# Variants of a minibinder designed against tRNA pseudouridine synthase B

The target was tRNA pseudouridine synthase B from Entomoplasmatales.

Target sequence: MNKSGIIILNKPSGLSTNHLIQKIKRKLNIKKIGHAGTLDPLATGVVICLVNGGTKLSDYFLNENKAYEVTMKLFQATDTYDSDGQIIEEQDKFEILKTSVEEVISKFNGLTYDQEPPIYSAIKLDGKKLYEYARENQVVKINKREITINSLTLNDYSNDEISMTVYCSKGTYIRSLVVDIAKELNTIAHVTRLNRIESGNFKLQDALTIDECNNEHIINMFDAMKMADFVIIELAETLNIEHGKKIKLTTESDLVFISNTKKELIACYEREKENTFKCRRGGLNI

Starting binder sequence: MTKEELDEAKSEVATRVVDEFYDGEEENEYYRIKREHGLEAAQKYFADFFKREFDRQLAEVLAAQ

Computed backbone of the complex, before any changes:
Amino acid sequence: MNKSGIIILNKPSGLSTNHLIQKIKRKLNIKKIGHAGTLDPLATGVVICLVNGGTKLSDYFLNENKAYEVTMKLFQATDTYDSDGQIIEEQDKFEILKTSVEEVISKFNGLTYDQEPPIYSAIKLDGKKLYEYARENQVVKINKREITINSLTLNDYSNDEISMTVYCSKGTYIRSLVVDIAKELNTIAHVTRLNRIESGNFKLQDALTIDECNNEHIINMFDAMKMADFVIIELAETLNIEHGKKIKLTTESDLVFISNTKKELIACYEREKENTFKCRRGGLNI
Amino acid sequence: MTKEELDEAKSEVATRVVDEFYDGEEENEYYRIKREHGLEAAQKYFADFFKREFDRQLAEVLAAQ
Repeated sequence: MNKSGIIILNKPSGLSTNHLIQKIKRKLNIKKIGHAGTLDPLATGVVICLVNGGTKLSDYFLNENKAYEVTMKLFQATDTYDSDGQIIEEQDKFEILKTSVEEVISKFNGLTYDQEPPIYSAIKLDGKKLYEYARENQVVKINKREITINSLTLNDYSNDEISMTVYCSKGTYIRSLVVDIAKELNTIAHVTRLNRIESGNFKLQDALTIDECNNEHIINMFDAMKMADFVIIELAETLNIEHGKKIKLTTESDLVFISNTKKELIACYEREKENTFKCRRGGLNI
Repeated sequence: MTKEELDEAKSEVATRVVDEFYDGEEENEYYRIKREHGLEAAQKYFADFFKREFDRQLAEVLAAQ
């Protein structure tokens, strides 16, 4: 099986992202497989599966915004920040007004801030600092990750649960977001349900389960980048492109993909200055 | 390479290694070990991964000078 491209998968809960794509690899007899964004095992939803030459496209999909549906359980914290973990703290329930929830959600809506990954916080809480393991002249500083919550919408609120829809930048840890929201509500929480509904322009409604998927569902690399709204410029002669030489292009875009007349992606080029573009990534057709 | 440039390279590599641990399957293995063998075993698992990957990736960055 020699097709190259992507498959948009709907991951079931309980399966790791790697196990998901390995099942697809076996089912479709694929030689090389990857993915463009890990989902937690409990999570469901969109996974961009990368097939053969499509594995070269990973970064372009990883860097896109994401959307999630999430449910958090209040008054309980787990070590993983989700229901796959062990309970590490419980609080007596108290009344949290819906208006308080709406106020906190409004605070995060549109917010850009530095977020810590869950594992970094867990390591510090477990009594060991990262620098103790790398002590002999090793770096002891780990940088926080800047993320943006583009949109946060309340879906439902009852008893000790809150459900929300989140539109966010790449690298956002939804498990950390839930803990941060609970902190603003003066309580603790963890994720009980997580569903990725969008990864860039790829949506859950277009995603396939393992059972639904076959070789005809592989989206070729040209169509995949077009669907992701990247600019593709077709050139009749691609020798300079194949040698990675700078080229002149008249376009408003700062990042373009170059194809030949057979709709084969050859390279990614980025604007250097004015109409001059330099090769960012070559060899996409090899 | 200045001391400041080296320290920045170490910080960037360390951050990337931690991100790879969290974004990959290694986090799941950490929590499985913690649950089955205790905190100290899980901490060792992380430390071994971090040491290995930090050393490897830093060497790659420095060789690209």

None of these binders was made or assayed; all structures and effects on binding are predictions.

## Binder helix 1 and the adjoining helices

The first mutant carried lysine in place of Glu25 and glutamate in place of Arg35, both in binder helix 2, and came out behind the starting design in the prediction. Glu25 had rested against target Asn18 and hydrogen-bonded to its backbone, whereas Arg35 had only grazed target Asp84 and Gln86. The mutant could not be placed reliably on the target, and neither charge reversal could be blamed separately. The starting design remained the reference for comparison.

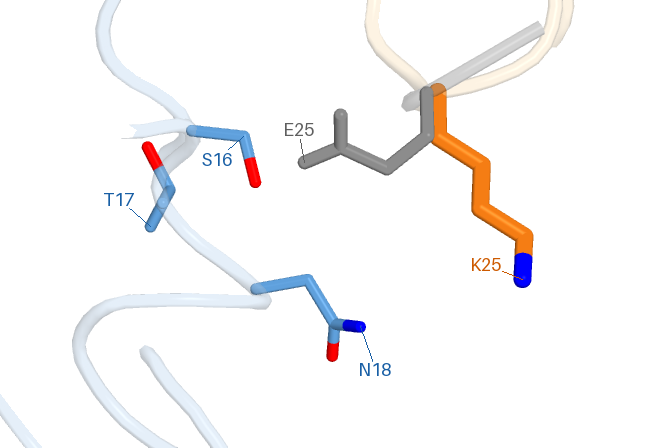
Lysine (orange) in place of binder Glu25 (gray), overlaid on the starting design's pose, with target Ser16, Thr17 and Asn18 in blue. Each close-up shows one of several predicted models, with close polar atoms joined by dashes; the text goes by what most predictions agree on, which may be fewer bonds.

Glutamine in place of Asp7 and tyrosine in place of Asp19, both in helix 1, were together expected to help greatly. Asp19 had formed a salt bridge with target Arg145. Tyr19 instead lay against target Pro117, Arg145 and Tyr173 and hydrogen-bonded to the Arg145 backbone, suggesting that this patch suited a broad aromatic surface better than a small charged group. Position 7 went from no persistent contact to merely brushing target Gln138. This mutant became the reference.

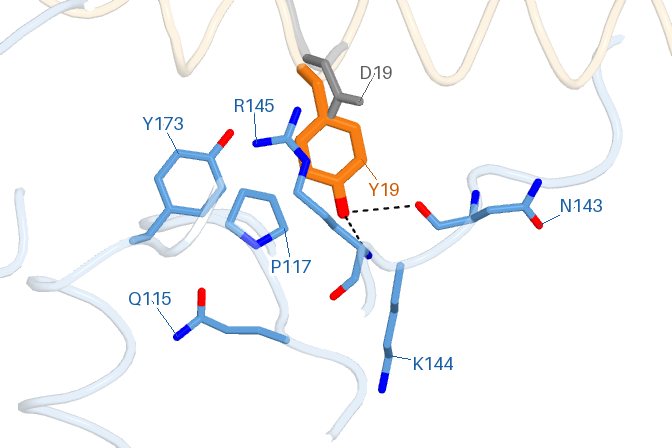
Tyrosine in place of binder Asp19, with target Pro117, Arg145 and Tyr173.

With tyrosine in place of Glu25, the binder fell behind in the prediction. The ring made no lasting contact with the target, so both the packing and the hydrogen bond at target Asn18 disappeared. Binder Asp23 also lost its salt bridge to target Arg145. Added packing elsewhere, including binder Tyr30 against target Ile119, apparently did not compensate.

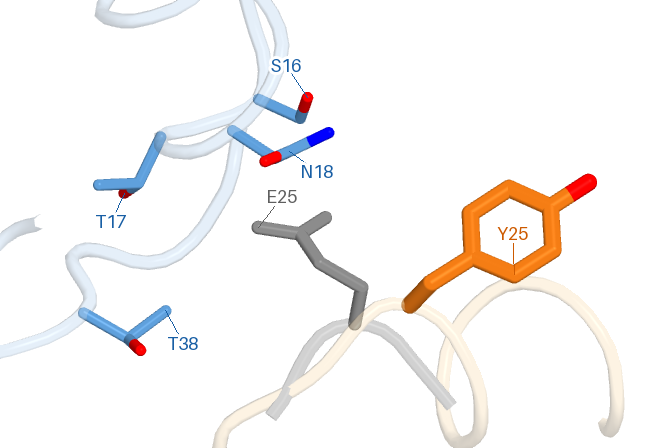
Tyrosine in place of binder Glu25, near target Ser16, Thr17, Asn18 and Thr38.

Histidine in place of both Tyr19 and Gln43 was expected to hurt. His19 still lay against target Pro117, Arg145 and Tyr173 and hydrogen-bonded to the latter two, but the bond to the Arg145 backbone was gone. In helix 3, His43 gave up the hydrogen bond that Gln43 had made to the backbone of target Asp126. Either loss could have contributed.

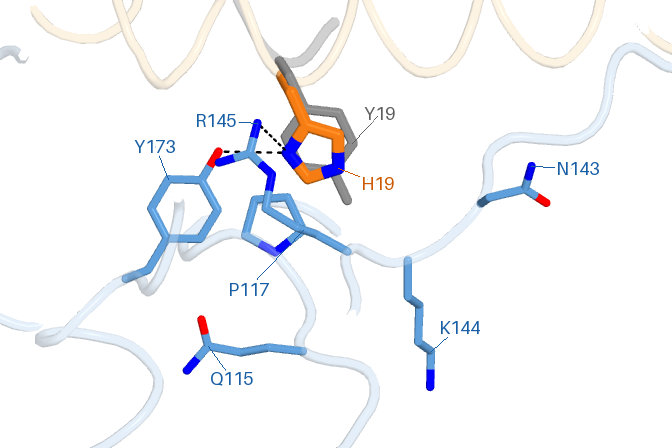
Histidine in place of binder Tyr19, with target Pro117, Arg145 and Tyr173.

Restoring aspartate in place of Tyr19 put the mutant far behind in the prediction. The salt bridge to target Arg145 returned, but the ring's packing and its hydrogen bond to the target backbone were lost. Because binder Gln7 was retained, this comparison pointed to Tyr19 as the main source of the earlier gain. Pairing the arginine's charge seemed to be worth much less than covering the surface around it.

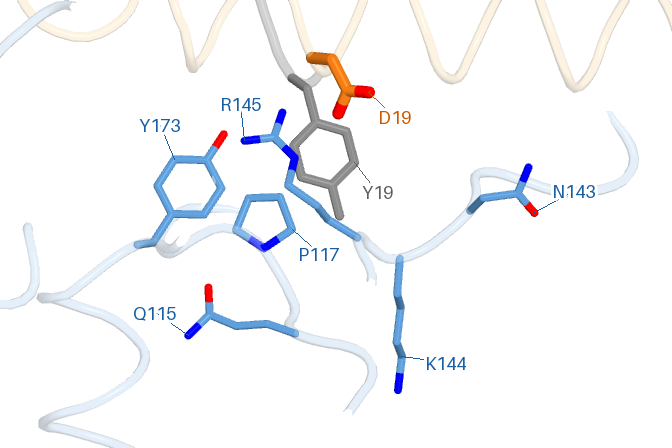
Aspartate in place of binder Tyr19, beside target Pro117, Arg145 and Tyr173.

Histidine in place of Tyr19, this time alone, also came out behind in the prediction. The smaller, more polar ring kept the same packing partners and hydrogen-bonded to target Tyr173 and the backbone of target Asn143, but again missed the Arg145 backbone. The edit at binder position 43 was therefore not needed for a setback. Tyrosine's greater length and surface probably fitted this site better.

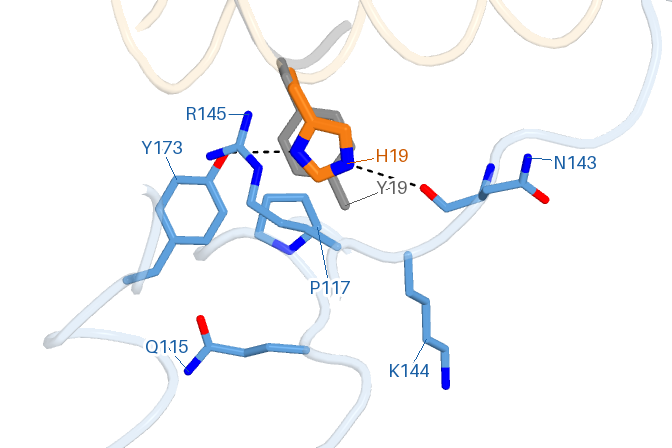
Histidine in place of binder Tyr19, among target Pro117, Asn143, Arg145 and Tyr173.

The next mutant combined tryptophan in place of Tyr22 with asparagine in place of Glu25, a pairing expected to hurt. Tyr22 had touched target Pro117, Ile119, Ile123 and Tyr173, but the bulkier Trp22 met only the isoleucines. Asn25 stayed against target Asn18 without the backbone hydrogen bond. Both positions lost contacts, and their shares of the effect could not be separated.

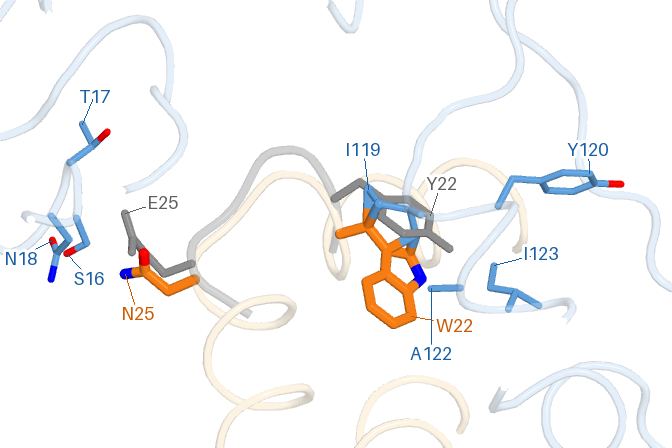
Tryptophan in place of binder Tyr22 and asparagine in place of binder Glu25, with target Asn18, Ile119 and Ile123.

Arginine in place of Glu25 left the binder behind the reference in the prediction. Arg25 only skimmed target Asn18 and made no hydrogen bond to it. Binder Glu27 was no longer close to the like charge of target Asp40, but that relief was evidently insufficient. As with tyrosine at this position, the likely cost was the loss of glutamate's hold on target Asn18; a carboxylate is well suited to accepting a hydrogen bond from a backbone amide.

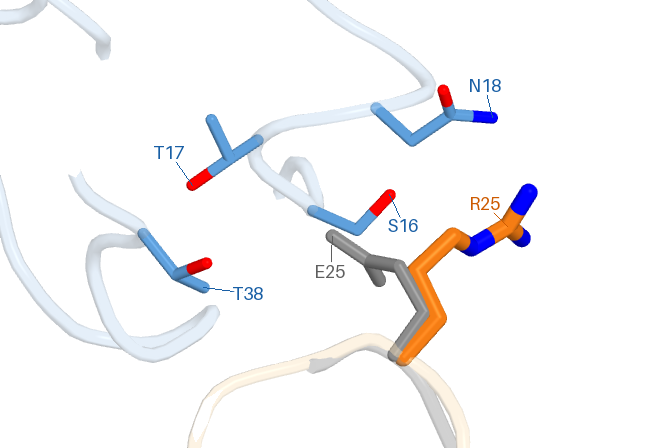
Arginine in place of binder Glu25, near target Ser16, Thr17, Asn18 and Thr38.

Glycine in place of Ser11, in helix 1, was expected to make little difference. Ser11 had hydrogen-bonded to the backbone of target Lys141, whereas Gly11 made only marginal contact with target Val140 and Lys141. That bond appeared to contribute little, and the reference kept its serine.

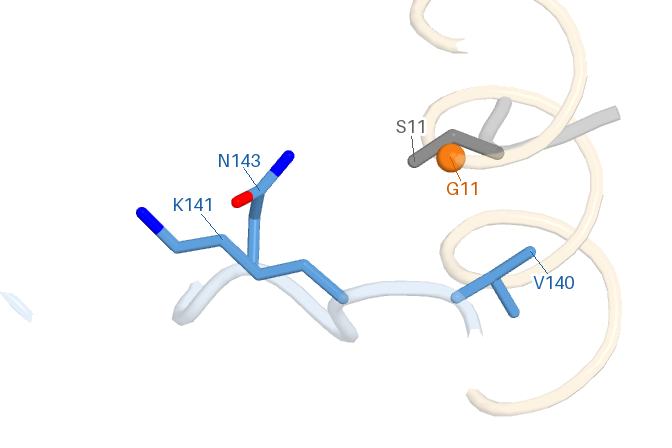
Glycine in place of binder Ser11, beside target Val140, Lys141 and Asn143.

## The surface around target Ile119

Tryptophan in place of Tyr31, in helix 2, came out ahead in the prediction. Both rings lay against target Asp79, Thr80 and Ile119, and tryptophan lacked the hydrogen bond that tyrosine had made to the Asp79 backbone. The larger ring may have covered this surface better, although the contacts alone did not explain the gain. Trp31 was carried into the reference.

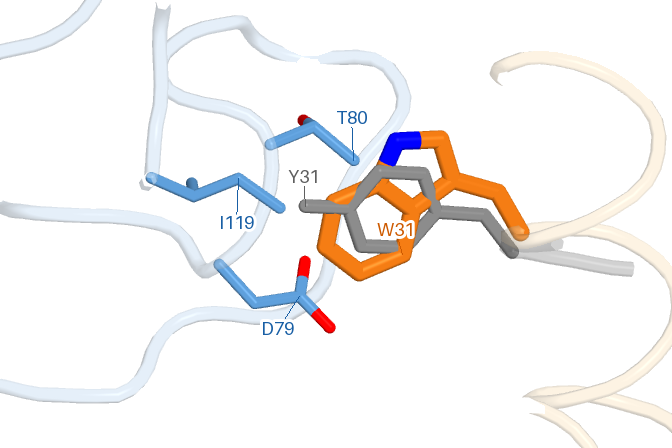
Tryptophan in place of binder Tyr31, with target Asp79, Thr80 and Ile119.

Alanine in place of Tyr22 was likewise expected to help. In the reference, Tyr22 had touched target Pro117, Pro118, Ile123 and Tyr173 and hydrogen-bonded to the Pro118 backbone. Ala22 kept only Pro117 and Tyr173, but its neighbours gained contacts: binder Tyr19 hydrogen-bonded to the backbone of target Gln115, and binder Phe21 and Glu27 settled against target Ile119. Removing the ring may have let the surrounding residues sit more snugly. This mutant became the reference.

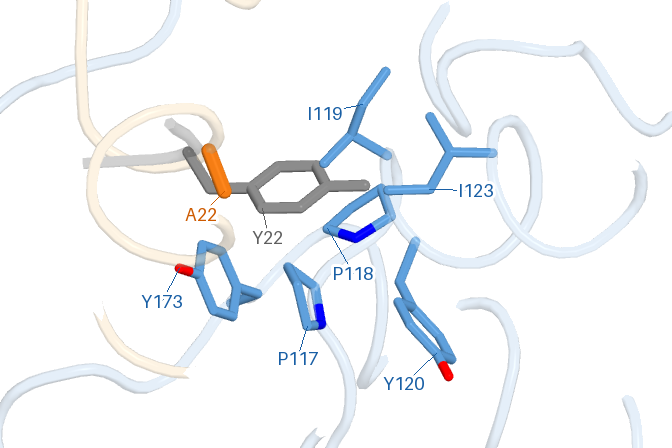
Alanine in place of binder Tyr22, with target Pro117, Pro118, Ile119, Ile123 and Tyr173.

## Contacts near target Gly127, Arg135 and Asp79

With lysine in place of Gln43, the mutant came out about level in the prediction. Gln43 had no persistent target contact in this reference. Lys43 reached target Gly127, while binder Phe54 lost its contact with target Ala134. The exchange brought no evident benefit, and the edit was not kept.

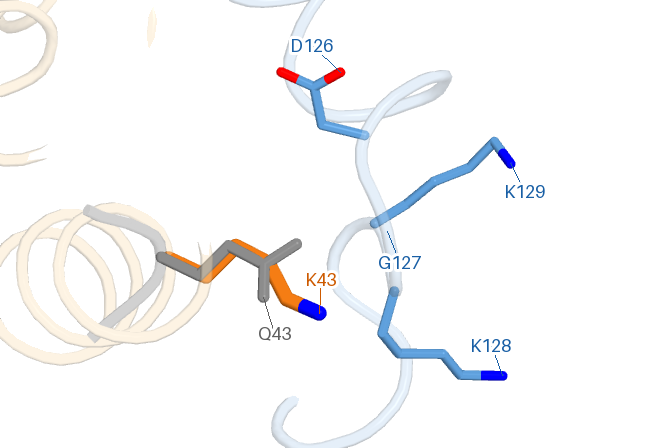
Lysine in place of binder Gln43, near target Asp126, Gly127, Lys128 and Lys129.

Glutamate in place of Lys10, together with valine in place of Asp23, was expected to hurt. Lys10 had lain against target Arg135 despite their like charges and had hydrogen-bonded to target Gln138; Glu10 replaced these contacts with a salt bridge to Arg135. Val23 kept a hydrogen bond from its own backbone to target Thr38 but lost aspartate's salt bridge to target Arg145 and hydrogen bond to target Tyr173. Those losses plausibly outweighed the new charge pair, although neither edit was examined alone.

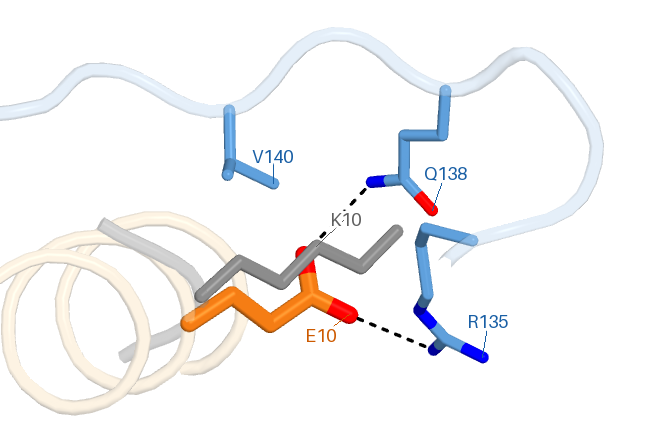
Glutamate in place of binder Lys10, with target Arg135, Gln138 and Val140.

Returning tyrosine in place of Trp31 left the prediction essentially unchanged. Tyr31 regained the hydrogen bond to the backbone of target Asp79 and gave up tryptophan's contact with target Ala122. The earlier advantage of tryptophan was thus not seen with Ala22 in the binder, so it may have depended on context. The reference retained Trp31.

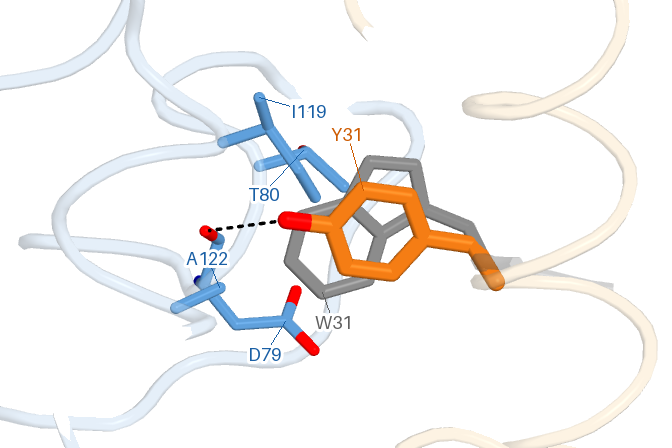
Tyrosine in place of binder Trp31, with target Asp79, Thr80, Ile119 and Ala122.

## The interface as a whole

The best design overall carried glutamine in place of Asp7, tyrosine in place of Asp19, alanine in place of Tyr22 and tryptophan in place of Tyr31. It came out far ahead of the starting design in the prediction, and its interface was modelled with confidence.

Final binder sequence: MTKEELQEAKSEVATRVVYEFADGEEENEYWRIKREHGLEAAQKYFADFFKREFDRQLAEVLAAQ

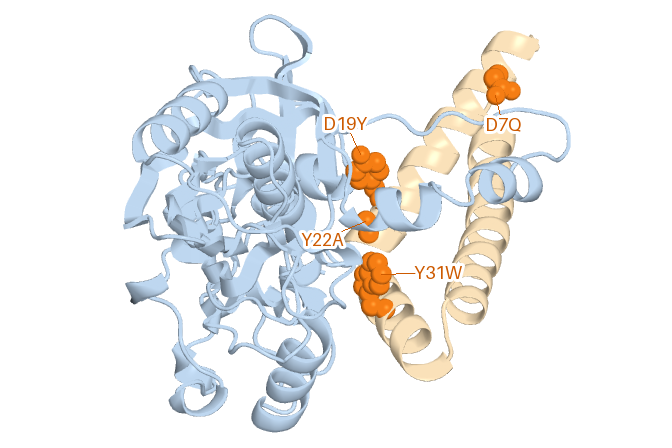
The final complex, with the target in pale blue, the binder in pale orange and the side chains that differ from the start as orange spheres.

The predictions most clearly favored tyrosine at binder position 19, covering target Pro117, Arg145 and Tyr173 and hydrogen-bonding to the nearby backbone. They also favored a small side chain at position 22 and glutamate at position 25, against target Asn18. At position 31, either tryptophan or tyrosine served against target Asp79, Thr80 and Ile119 once Ala22 was present. Support for aspartate at position 23, paired with target Arg145, rested on a double mutant. Binder Phe46, Ala47, Phe50 and Phe54 supplied a nonpolar face for target Ile123, Leu130, Tyr133 and Ala134, but were never varied. Glycine at binder position 11 and lysine at position 43 were tolerated.

The predictions argued against aspartate or histidine at binder position 19 and against replacements for Glu25 that forfeited its hydrogen bond to the target backbone. They also disfavored a bulky ring at position 22 and, more tentatively, a nonpolar side chain at position 23.